Biochemist: Our target is the uracil-DNA glycosylase-like domain-containing protein from Paenibacillus, and the binder is a 76-residue minibinder. Here are the sequences we start from.
Target: MAADKERPRLIGLPPVADERCRLLILGSMPGEASLRAQQYYGHPRNGFWPLLYALLDGGEPAAAYEERLRFALSRGVALWDVLAACEREGSLDTAIRRPEANDFAGFYAAYPGIRNVFFNGSTAADLYRRQVMKGAADDGKSYKLLPSSSPARAMSQVAKLEAWQPVREAWLAVDG
Starting binder, our first parent sequence: QLSEAELREIFRRERERFRERVERFEEEFEKADDDDGGDDDDEEREALRKQRNRLLYEYQRFMDQEDSMLRRAKSQ

The two are predicted to dock like this:
Amino acid sequence: MAADKERPRLIGLPPVADERCRLLILGSMPGEASLRAQQYYGHPRNGFWPLLYALLDGGEPAAAYEERLRFALSRGVALWDVLAACEREGSLDTAIRRPEANDFAGFYAAYPGIRNVFFNGSTAADLYRRQVMKGAADDGKSYKLLPSSSPARAMSQVAKLEAWQPVREAWLAVDG
Amino acid sequence: QLSEAELREIFRRERERFRERVERFEEEFEKADDDDGGDDDDEEREALRKQRNRLLYEYQRFMDQEDSMLRRAKSQ
């Protein structure tokens, strides 16, 4: 019996972006809570939203998810993940199998204002390098690694805020 | 008039105080979250969450102020 055939294919979330976007924040693949809720960074303990709001002069994060998306877009921040699909046993990034990357060439063509790309965690950066760049030449964008906002990354929110300052620096450098 | 070095030390100390305050609060927030077994603490958890978020925002504002002051001291 081929019991290994029963791993379901996970499908990632659609990108959140519009013509205002200048920055892109990429995870590897949404976690289980995020997929269940169909919300970026939906786990209650994920520090992403408090970090983003503090970095971008937003104050208290809005309670409603749609308002949080409007906030990100109003600050020129797009959200996506590296993977469009994968198979994963459990919830750990190390269990990802058969990765299928999103179409970044098409995405960047649709949103040419995006010049700064931030990886939310090292798995996102590693997957992007292997699955998307594949040794390709410089495309003129800035790429920076950030410590994961996930509670699984043992690092205080203050320390993460300090390490995430490149997002604020890029945001302040955008002229409009 | 304070020198650049003196300003850096003052801000380093104040930043550390902010950092410790926020980290201590995050520790208390995690303990409260772990002890909850019911819905009667949702308002308390939300209040703690909002306070943690406010402290984090205040820390960002402090870092901005530090950067601004140090840049002015260098340009003099």
How does the binder sit?

Structural biologist: Two binder helices lie against two target helices, one around Pro50 to Leu55 and one from Gln157 to Arg168, plus the loop at Gly59 to Pro61. In the middle, binder Leu56 packs against target Pro50, Gln157, Val158 and Leu161. Binder Tyr59 and Met63 continue along the second target helix, and Arg19, Glu23 and Glu26 line its start. Structures and binding effects alike are computed here: plausible, but predictions and not measurements.

Biochemist: The first design combines Arg19Lys/Glu23Ser/Leu56Tyr. Arg19 packs on target Val158 and pairs with Glu162, Glu23 hydrogen-bonds to Ser156, and Leu56 fills the central greasy patch. What happens?

Structural biologist: The predicted effect is negative. Lys19 keeps both of its partner's contacts, but Ser23 reaches nothing steadily, and Tyr56 touches only Pro50 and Gln157. Losing nonpolar contact with Val158 and Leu161 probably contributes, though the three replacements cannot be separated.

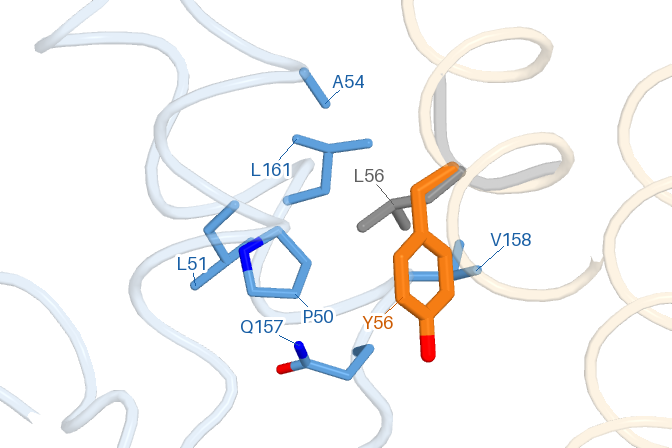
Leu56Tyr, with the old side chain in gray, the new one in orange and target residues Pro50, Leu51, Ala54, Gln157, Val158 and Leu161 in blue. Only one of the repeated predictions is pictured each time, with dashes for its possible hydrogen bonds; only those that persist from model to model count as bonds in the text.

Biochemist: The parent sequence stays. Next is Glu23Met/Glu26Trp/Met63Trp. Glu26 hydrogen-bonds to the backbone of target Gln157, and Met63 packs on Leu161 and Gln165.

Structural biologist: This design ranks far lower. Met23 now packs on Val158 and Trp26 on Gln157, while Trp63 touches Glu162 and Gln165 but no longer Leu161. Two acids that could hydrogen-bond are gone, and added bulk does not seem to compensate.

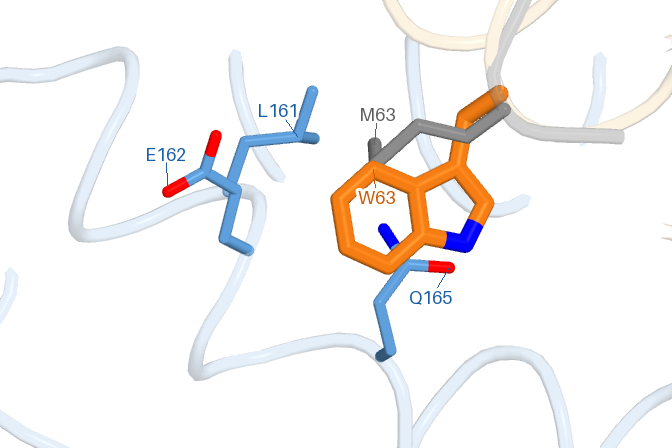
Met63Trp beside target residues Leu161, Glu162 and Gln165.

Biochemist: From the same parent sequence, try Arg15Tyr/Asp34Ala/Leu56His. Arg15 only grazes target Glu162, Asp34 has no steady contact, and Leu56 is the central residue again.

Structural biologist: It is predicted to bind much more weakly. The model gives no reliable pose, so new contacts cannot be read. A polar histidine in a largely nonpolar patch is a likely liability, but the other two changes came with it.

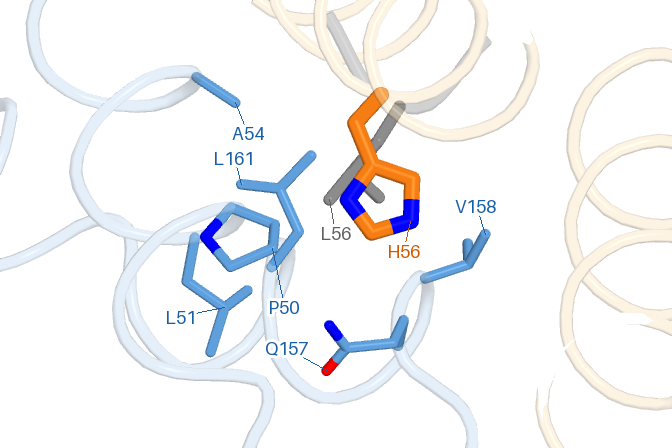
Leu56His laid onto the earlier design's pose, with target residues Pro50, Leu51, Ala54, Gln157, Val158 and Leu161.

Biochemist: What if position 56 stays nonpolar? This design is Leu56Met/Gln60Ile. Gln60 packs on target Ala54 and hydrogen-bonds to Gln165.

Structural biologist: The pair is predicted to be strongly deleterious. Met56 shifts to Leu51, Ala54 and Leu161, leaving Val158, and Ile60 packs on Ala54, Leu161 and Arg168. Ile60 cannot replace the side-chain hydrogen bond to Gln165, which may matter more than its extra packing.

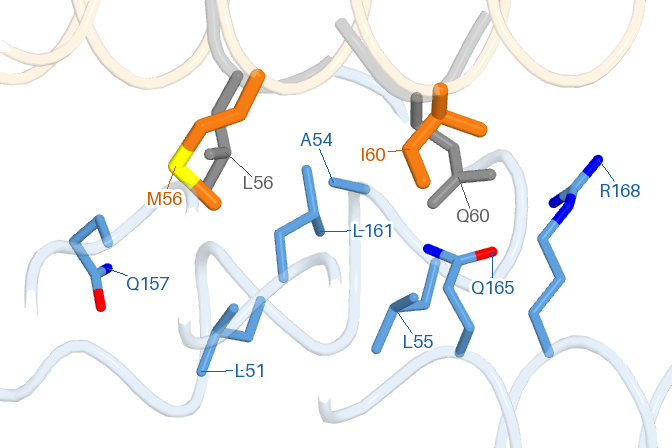
Leu56Met and Gln60Ile near target residues Leu51, Ala54, Leu55, Gln157, Leu161, Gln165 and Arg168.

Biochemist: We return to the parent sequence for Arg19Asn/Glu23Ile/Asn53Ser. Asn53 packs on target Pro50 and Pro61 and hydrogen-bonds to Glu60; Arg19 and Glu23 have the contacts we described.

Structural biologist: The predicted effect is neutral. Asn19 and Ile23 make no steady contact, and Ser53 only grazes the two prolines. Binder Arg52 gains a hydrogen bond to the backbone of target Pro44, but the contacts don't fully explain why so much loss costs so little.

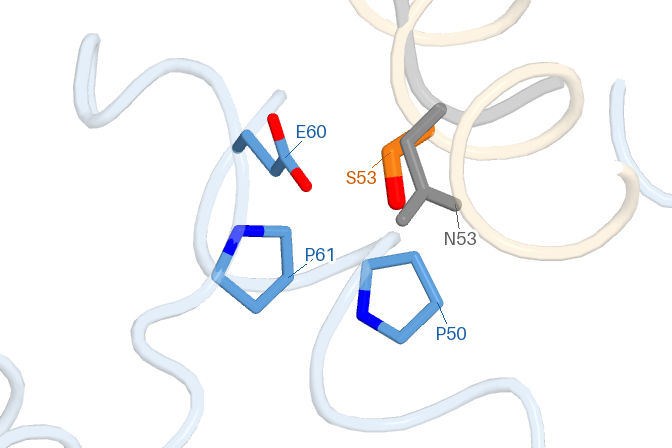
Asn53Ser with target residues Pro50, Glu60 and Pro61.

Biochemist: With no gain, the parent sequence is kept. Now Arg19Glu/Gln60Leu/Met63Asp: one charge reversal, one polar residue made greasy, one greasy residue made acidic.

Structural biologist: It ranks far lower, and without a dependable pose. Glu19 would put a negative charge where Arg19 paired with target Glu162, and Asp63 would add another nearby, so repulsion is a reasonable guess. Leu60's share is unknown.

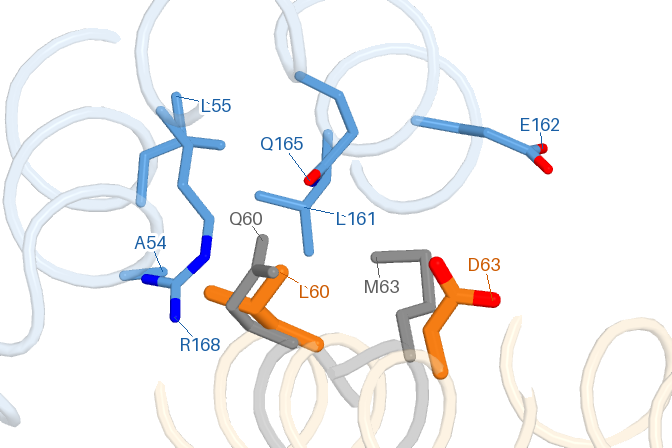
Gln60Leu and Met63Asp near target residues Ala54, Leu55, Leu161, Glu162, Gln165 and Arg168.

Biochemist: Next, two histidines in the parent sequence: Asn53His/Tyr59His. Tyr59 packs on target Val158 and Glu162 and hydrogen-bonds to Glu162.

Structural biologist: The predicted effect is strongly negative. The pose is too uncertain to say what either histidine touches, or which one does the harm.

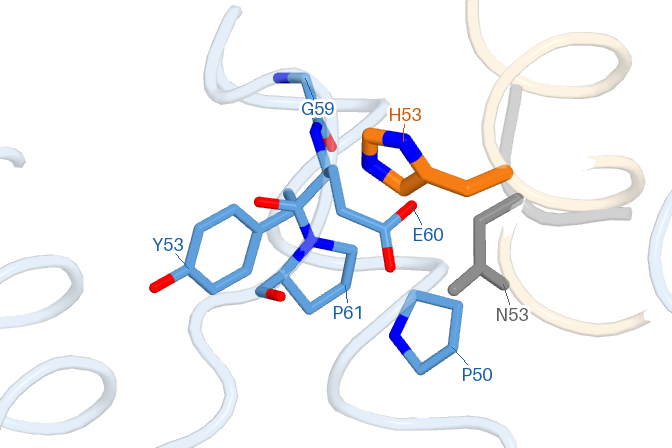
Asn53His laid onto the earlier design's pose, with target residues Pro50, Tyr53, Gly59, Glu60 and Pro61.

Biochemist: Then take Tyr59His with a different companion, Gln60Ile.

Structural biologist: This too is predicted to bind much more weakly, but here the pose is readable. His59 keeps Val158, Glu162 and the hydrogen bond, and adds Leu161. Ile60 packs on Ala54, Leu55, Leu161 and Arg168, yet Gln60's bond to Gln165 is gone and binder Met63 loses Leu161. More nonpolar contact again fails to offset a lost polar one, if that is the cause.

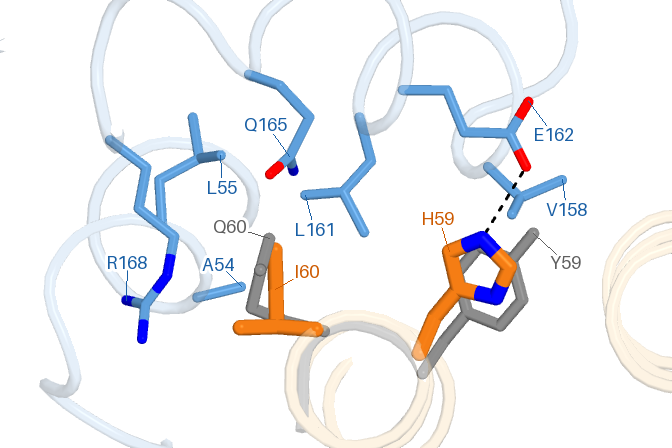
Tyr59His and Gln60Ile with target residues Ala54, Leu55, Val158, Leu161, Glu162, Gln165 and Arg168.

Biochemist: The parent sequence still holds. Consider Asp34Ser/Asn53Asp. Asp34 touches nothing steadily, while Asn53 faces target Glu60.

Structural biologist: It is predicted to be strongly deleterious, again with no trustworthy pose. Asp53 would set a negative charge near negative Glu60, so repulsion is the likely problem.

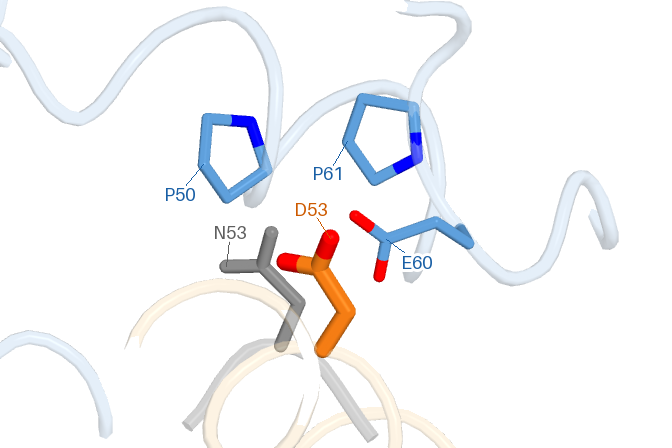
Asn53Asp laid onto the earlier design's pose, with target residues Pro50, Glu60 and Pro61.

Biochemist: Let's make position 53 large and aromatic instead, with Arg19Leu/Asn53Tyr. That removes Arg19's salt bridge to Glu162 as well.

Structural biologist: The design ranks level with the parent sequence. Leu19 just brushes Val158. Tyr53 packs on Gly59, Glu60 and Pro61 and hydrogen-bonds to the backbone of Gly59, but Glu23 loses its bond to Ser156 and Gln60 its packing on Ala54. Gains and losses may simply balance.

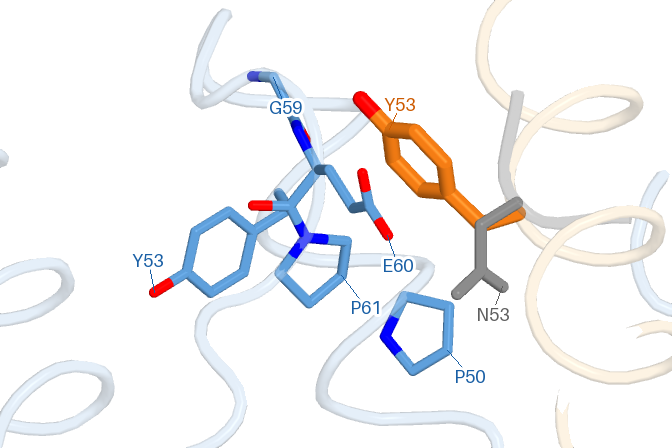
Asn53Tyr with target residues Pro50, Tyr53, Gly59, Glu60 and Pro61.

Biochemist: A tie changes nothing, so the same parent sequence takes Arg19His/Glu26Lys/Gln60Lys. Glu26 bonds to the backbone of target Gln157, and Gln60 to Gln165.

Structural biologist: The prediction is much weaker binding, with no clear pose. Lys60 would bring positive charge towards target Arg168, a plausible but unproven cause alongside the other two changes.

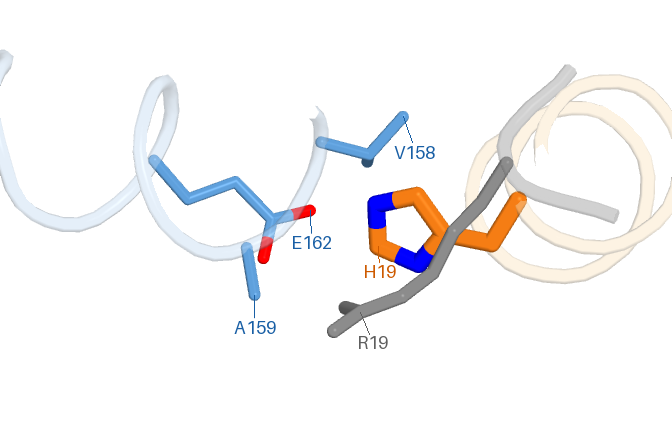
Arg19His laid onto the earlier design's pose, with target residues Val158, Ala159 and Glu162.

Biochemist: And Arg15Gln/Tyr59Leu? Arg15 barely reaches Glu162; Tyr59 both packs and hydrogen-bonds there.

Structural biologist: It ranks far lower. Leu59 packs on Val158 and Leu161 but cannot hydrogen-bond to Glu162, and Met63 loses Leu161. Binder Arg54 gains a salt bridge to target Glu60, which evidently does not rescue the design. Losing tyrosine's polar group is the likeliest reason.

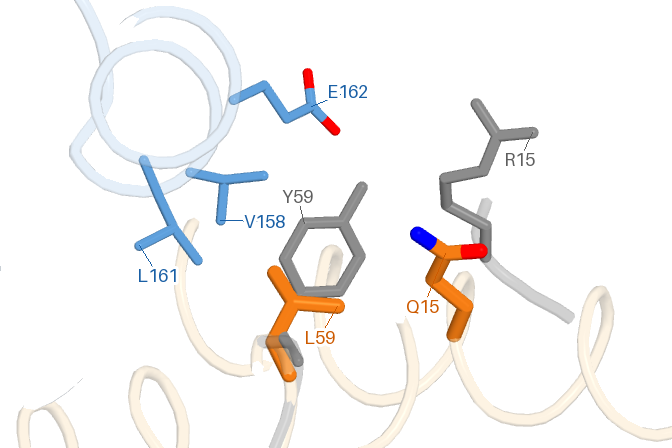
Tyr59Leu and Arg15Gln with target residues Val158, Leu161 and Glu162.

Biochemist: Now Lys50Arg/Asp67Arg, still on the original parent sequence. Lys50 packs on target Glu60, and Asp67 has no steady contact.

Structural biologist: The predicted effect is positive. Arg67 hydrogen-bonds to Gln165, despite sitting near the like charge of Arg168. Arg50 only grazes Glu60, but neighbouring Arg54 now packs on it and forms a salt bridge. The added polar contacts probably help, though credit cannot be split.

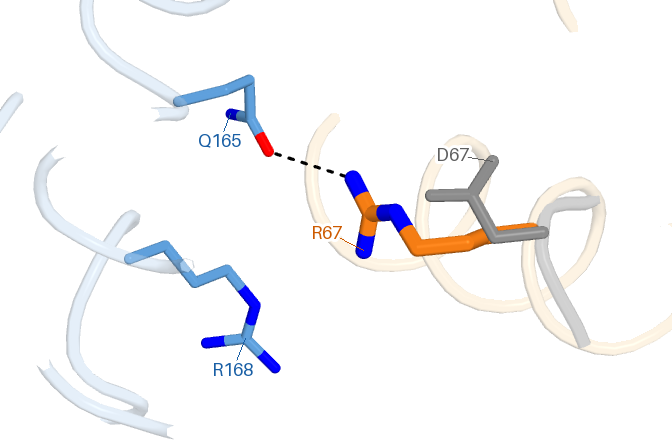
Asp67Arg with target residues Gln165 and Arg168.

Biochemist: So this design becomes the parent sequence. Onto it go Glu30Ala/Tyr57Arg/Ala73Ile. Tyr57 packs on target Ala54, Asp57 and Gly59; Glu30 and Ala73 touch nothing steadily.

Structural biologist: It is predicted to bind more tightly than its parent. Arg57 keeps Ala54 and Gly59, hydrogen-bonds to the backbone of Gly59 and forms a salt bridge with Glu60. Arg50 and Asn53 regain Glu60, while Arg54 lets it go. Positive charge beside an acidic residue is the likely benefit; Ala30 and Ile73 make no steady contact, so any role of theirs is unexplained.

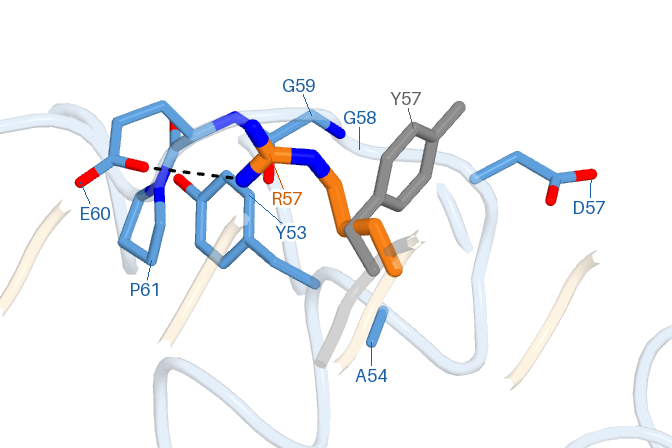
Tyr57Arg with target residues Tyr53, Ala54, Asp57, Gly58, Gly59, Glu60 and Pro61.

Biochemist: That is our parent sequence now. Try Ala47Arg/Gln60Ala. Ala47 has no steady contact, and Gln60 hydrogen-bonds to target Gln165.

Structural biologist: This one is predicted to be deleterious. Arg47 still finds no partner, and Ala60 only skims Ala54 and Leu161. The missing side-chain bond to Gln165 is the simplest explanation, although Glu26 also loses a bond to the backbone of Val158.

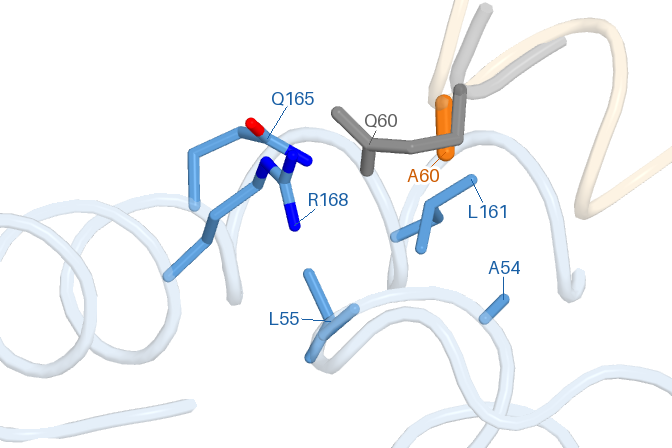
Gln60Ala with target residues Ala54, Leu55, Leu161, Gln165 and Arg168.

Biochemist: Keeping the parent sequence, we turn to Arg15Lys/Val22Ile/Met63Tyr. Val22 packs on target Val158, and Met63 on Leu161, Glu162 and Gln165.

Structural biologist: The design ranks lower. Lys15 and Ile22 behave like the residues they replace, but Tyr63 holds only Gln165, and Glu23 loses Ser156. Reduced packing around position 63 may be the cost.

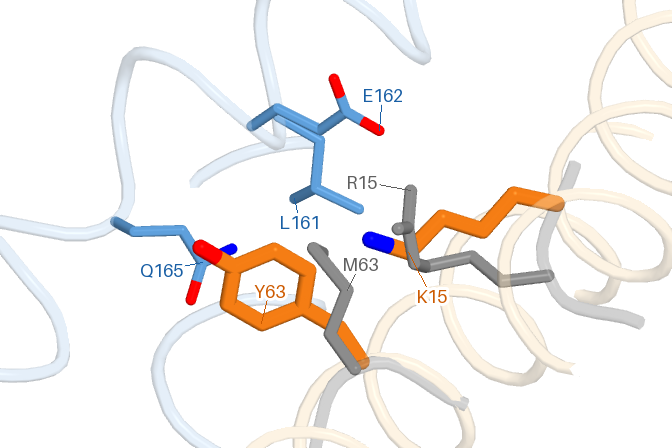
Met63Tyr and Arg15Lys with target residues Leu161, Glu162 and Gln165.

Biochemist: One more on this parent sequence: Arg24Lys/Gln60Ala/Asp64Ser. Arg24 is free of the target, and Asp64 forms a salt bridge with target Arg168.

Structural biologist: The predicted effect is negative. Ser64 hydrogen-bonds to Gln165, Arg168 and Glu169, and Ala60 packs on Leu55 and Leu161, with its own backbone bonding to Gln165. However, the salt bridge is lost, and binder Arg61 moves near Arg168, like charge facing like. That exchange is a plausible reason.

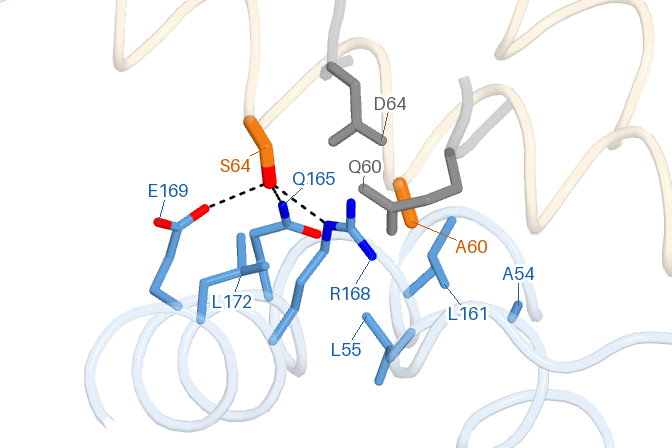
Gln60Ala and Asp64Ser with target residues Ala54, Leu55, Leu161, Gln165, Arg168, Glu169 and Leu172.

Biochemist: Which sequence ranks highest overall?

Structural biologist: The one carrying Lys50Arg/Asp67Arg and Glu30Ala/Tyr57Arg/Ala73Ile together, predicted to bind better than the start.
Best design: QLSEAELREIFRRERERFRERVERFEEEFAKADDDDGGDDDDEEREALRRQRNRLLREYQRFMDQERSMLRRIKSQ

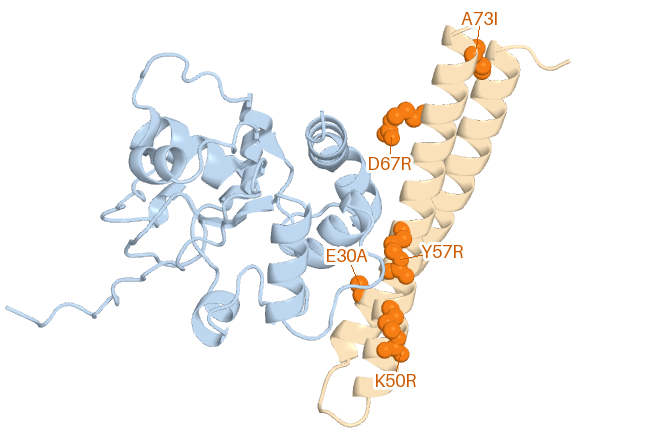
The whole final complex, with the target pale blue, the binder pale orange and the side chains that differ from the start shown as orange spheres.

Biochemist: What does this target want from a binder?

Structural biologist: The predictions favor leucine at binder position 56, against target Val158 and its neighbours; tyrosine, histidine and methionine all appear in lower-ranked designs, so being nonpolar is not enough. They favor tyrosine at 59, which packs and hydrogen-bonds at Glu162, and methionine at 63, where tryptophan, tyrosine and aspartate all accompany losses. Position 60 wants glutamine for Gln165: nonpolar residues and lysine there never come with a gain.

Around target Glu60, positive charge looks useful, with arginine at 50 and 57. Position 53 tolerates serine or tyrosine in neutral combinations, but aspartate is best avoided. Arginine at 67 and aspartate at 64 suit the Gln165 and Arg168 end. Glu26 is worth keeping for its backbone bonds. Positions 19 and 23 are more forgiving, since neutral designs lose their contacts, but acid at 19 is a risk near Glu162. Most of these replacements came in groups, so each lesson is a lead to test singly.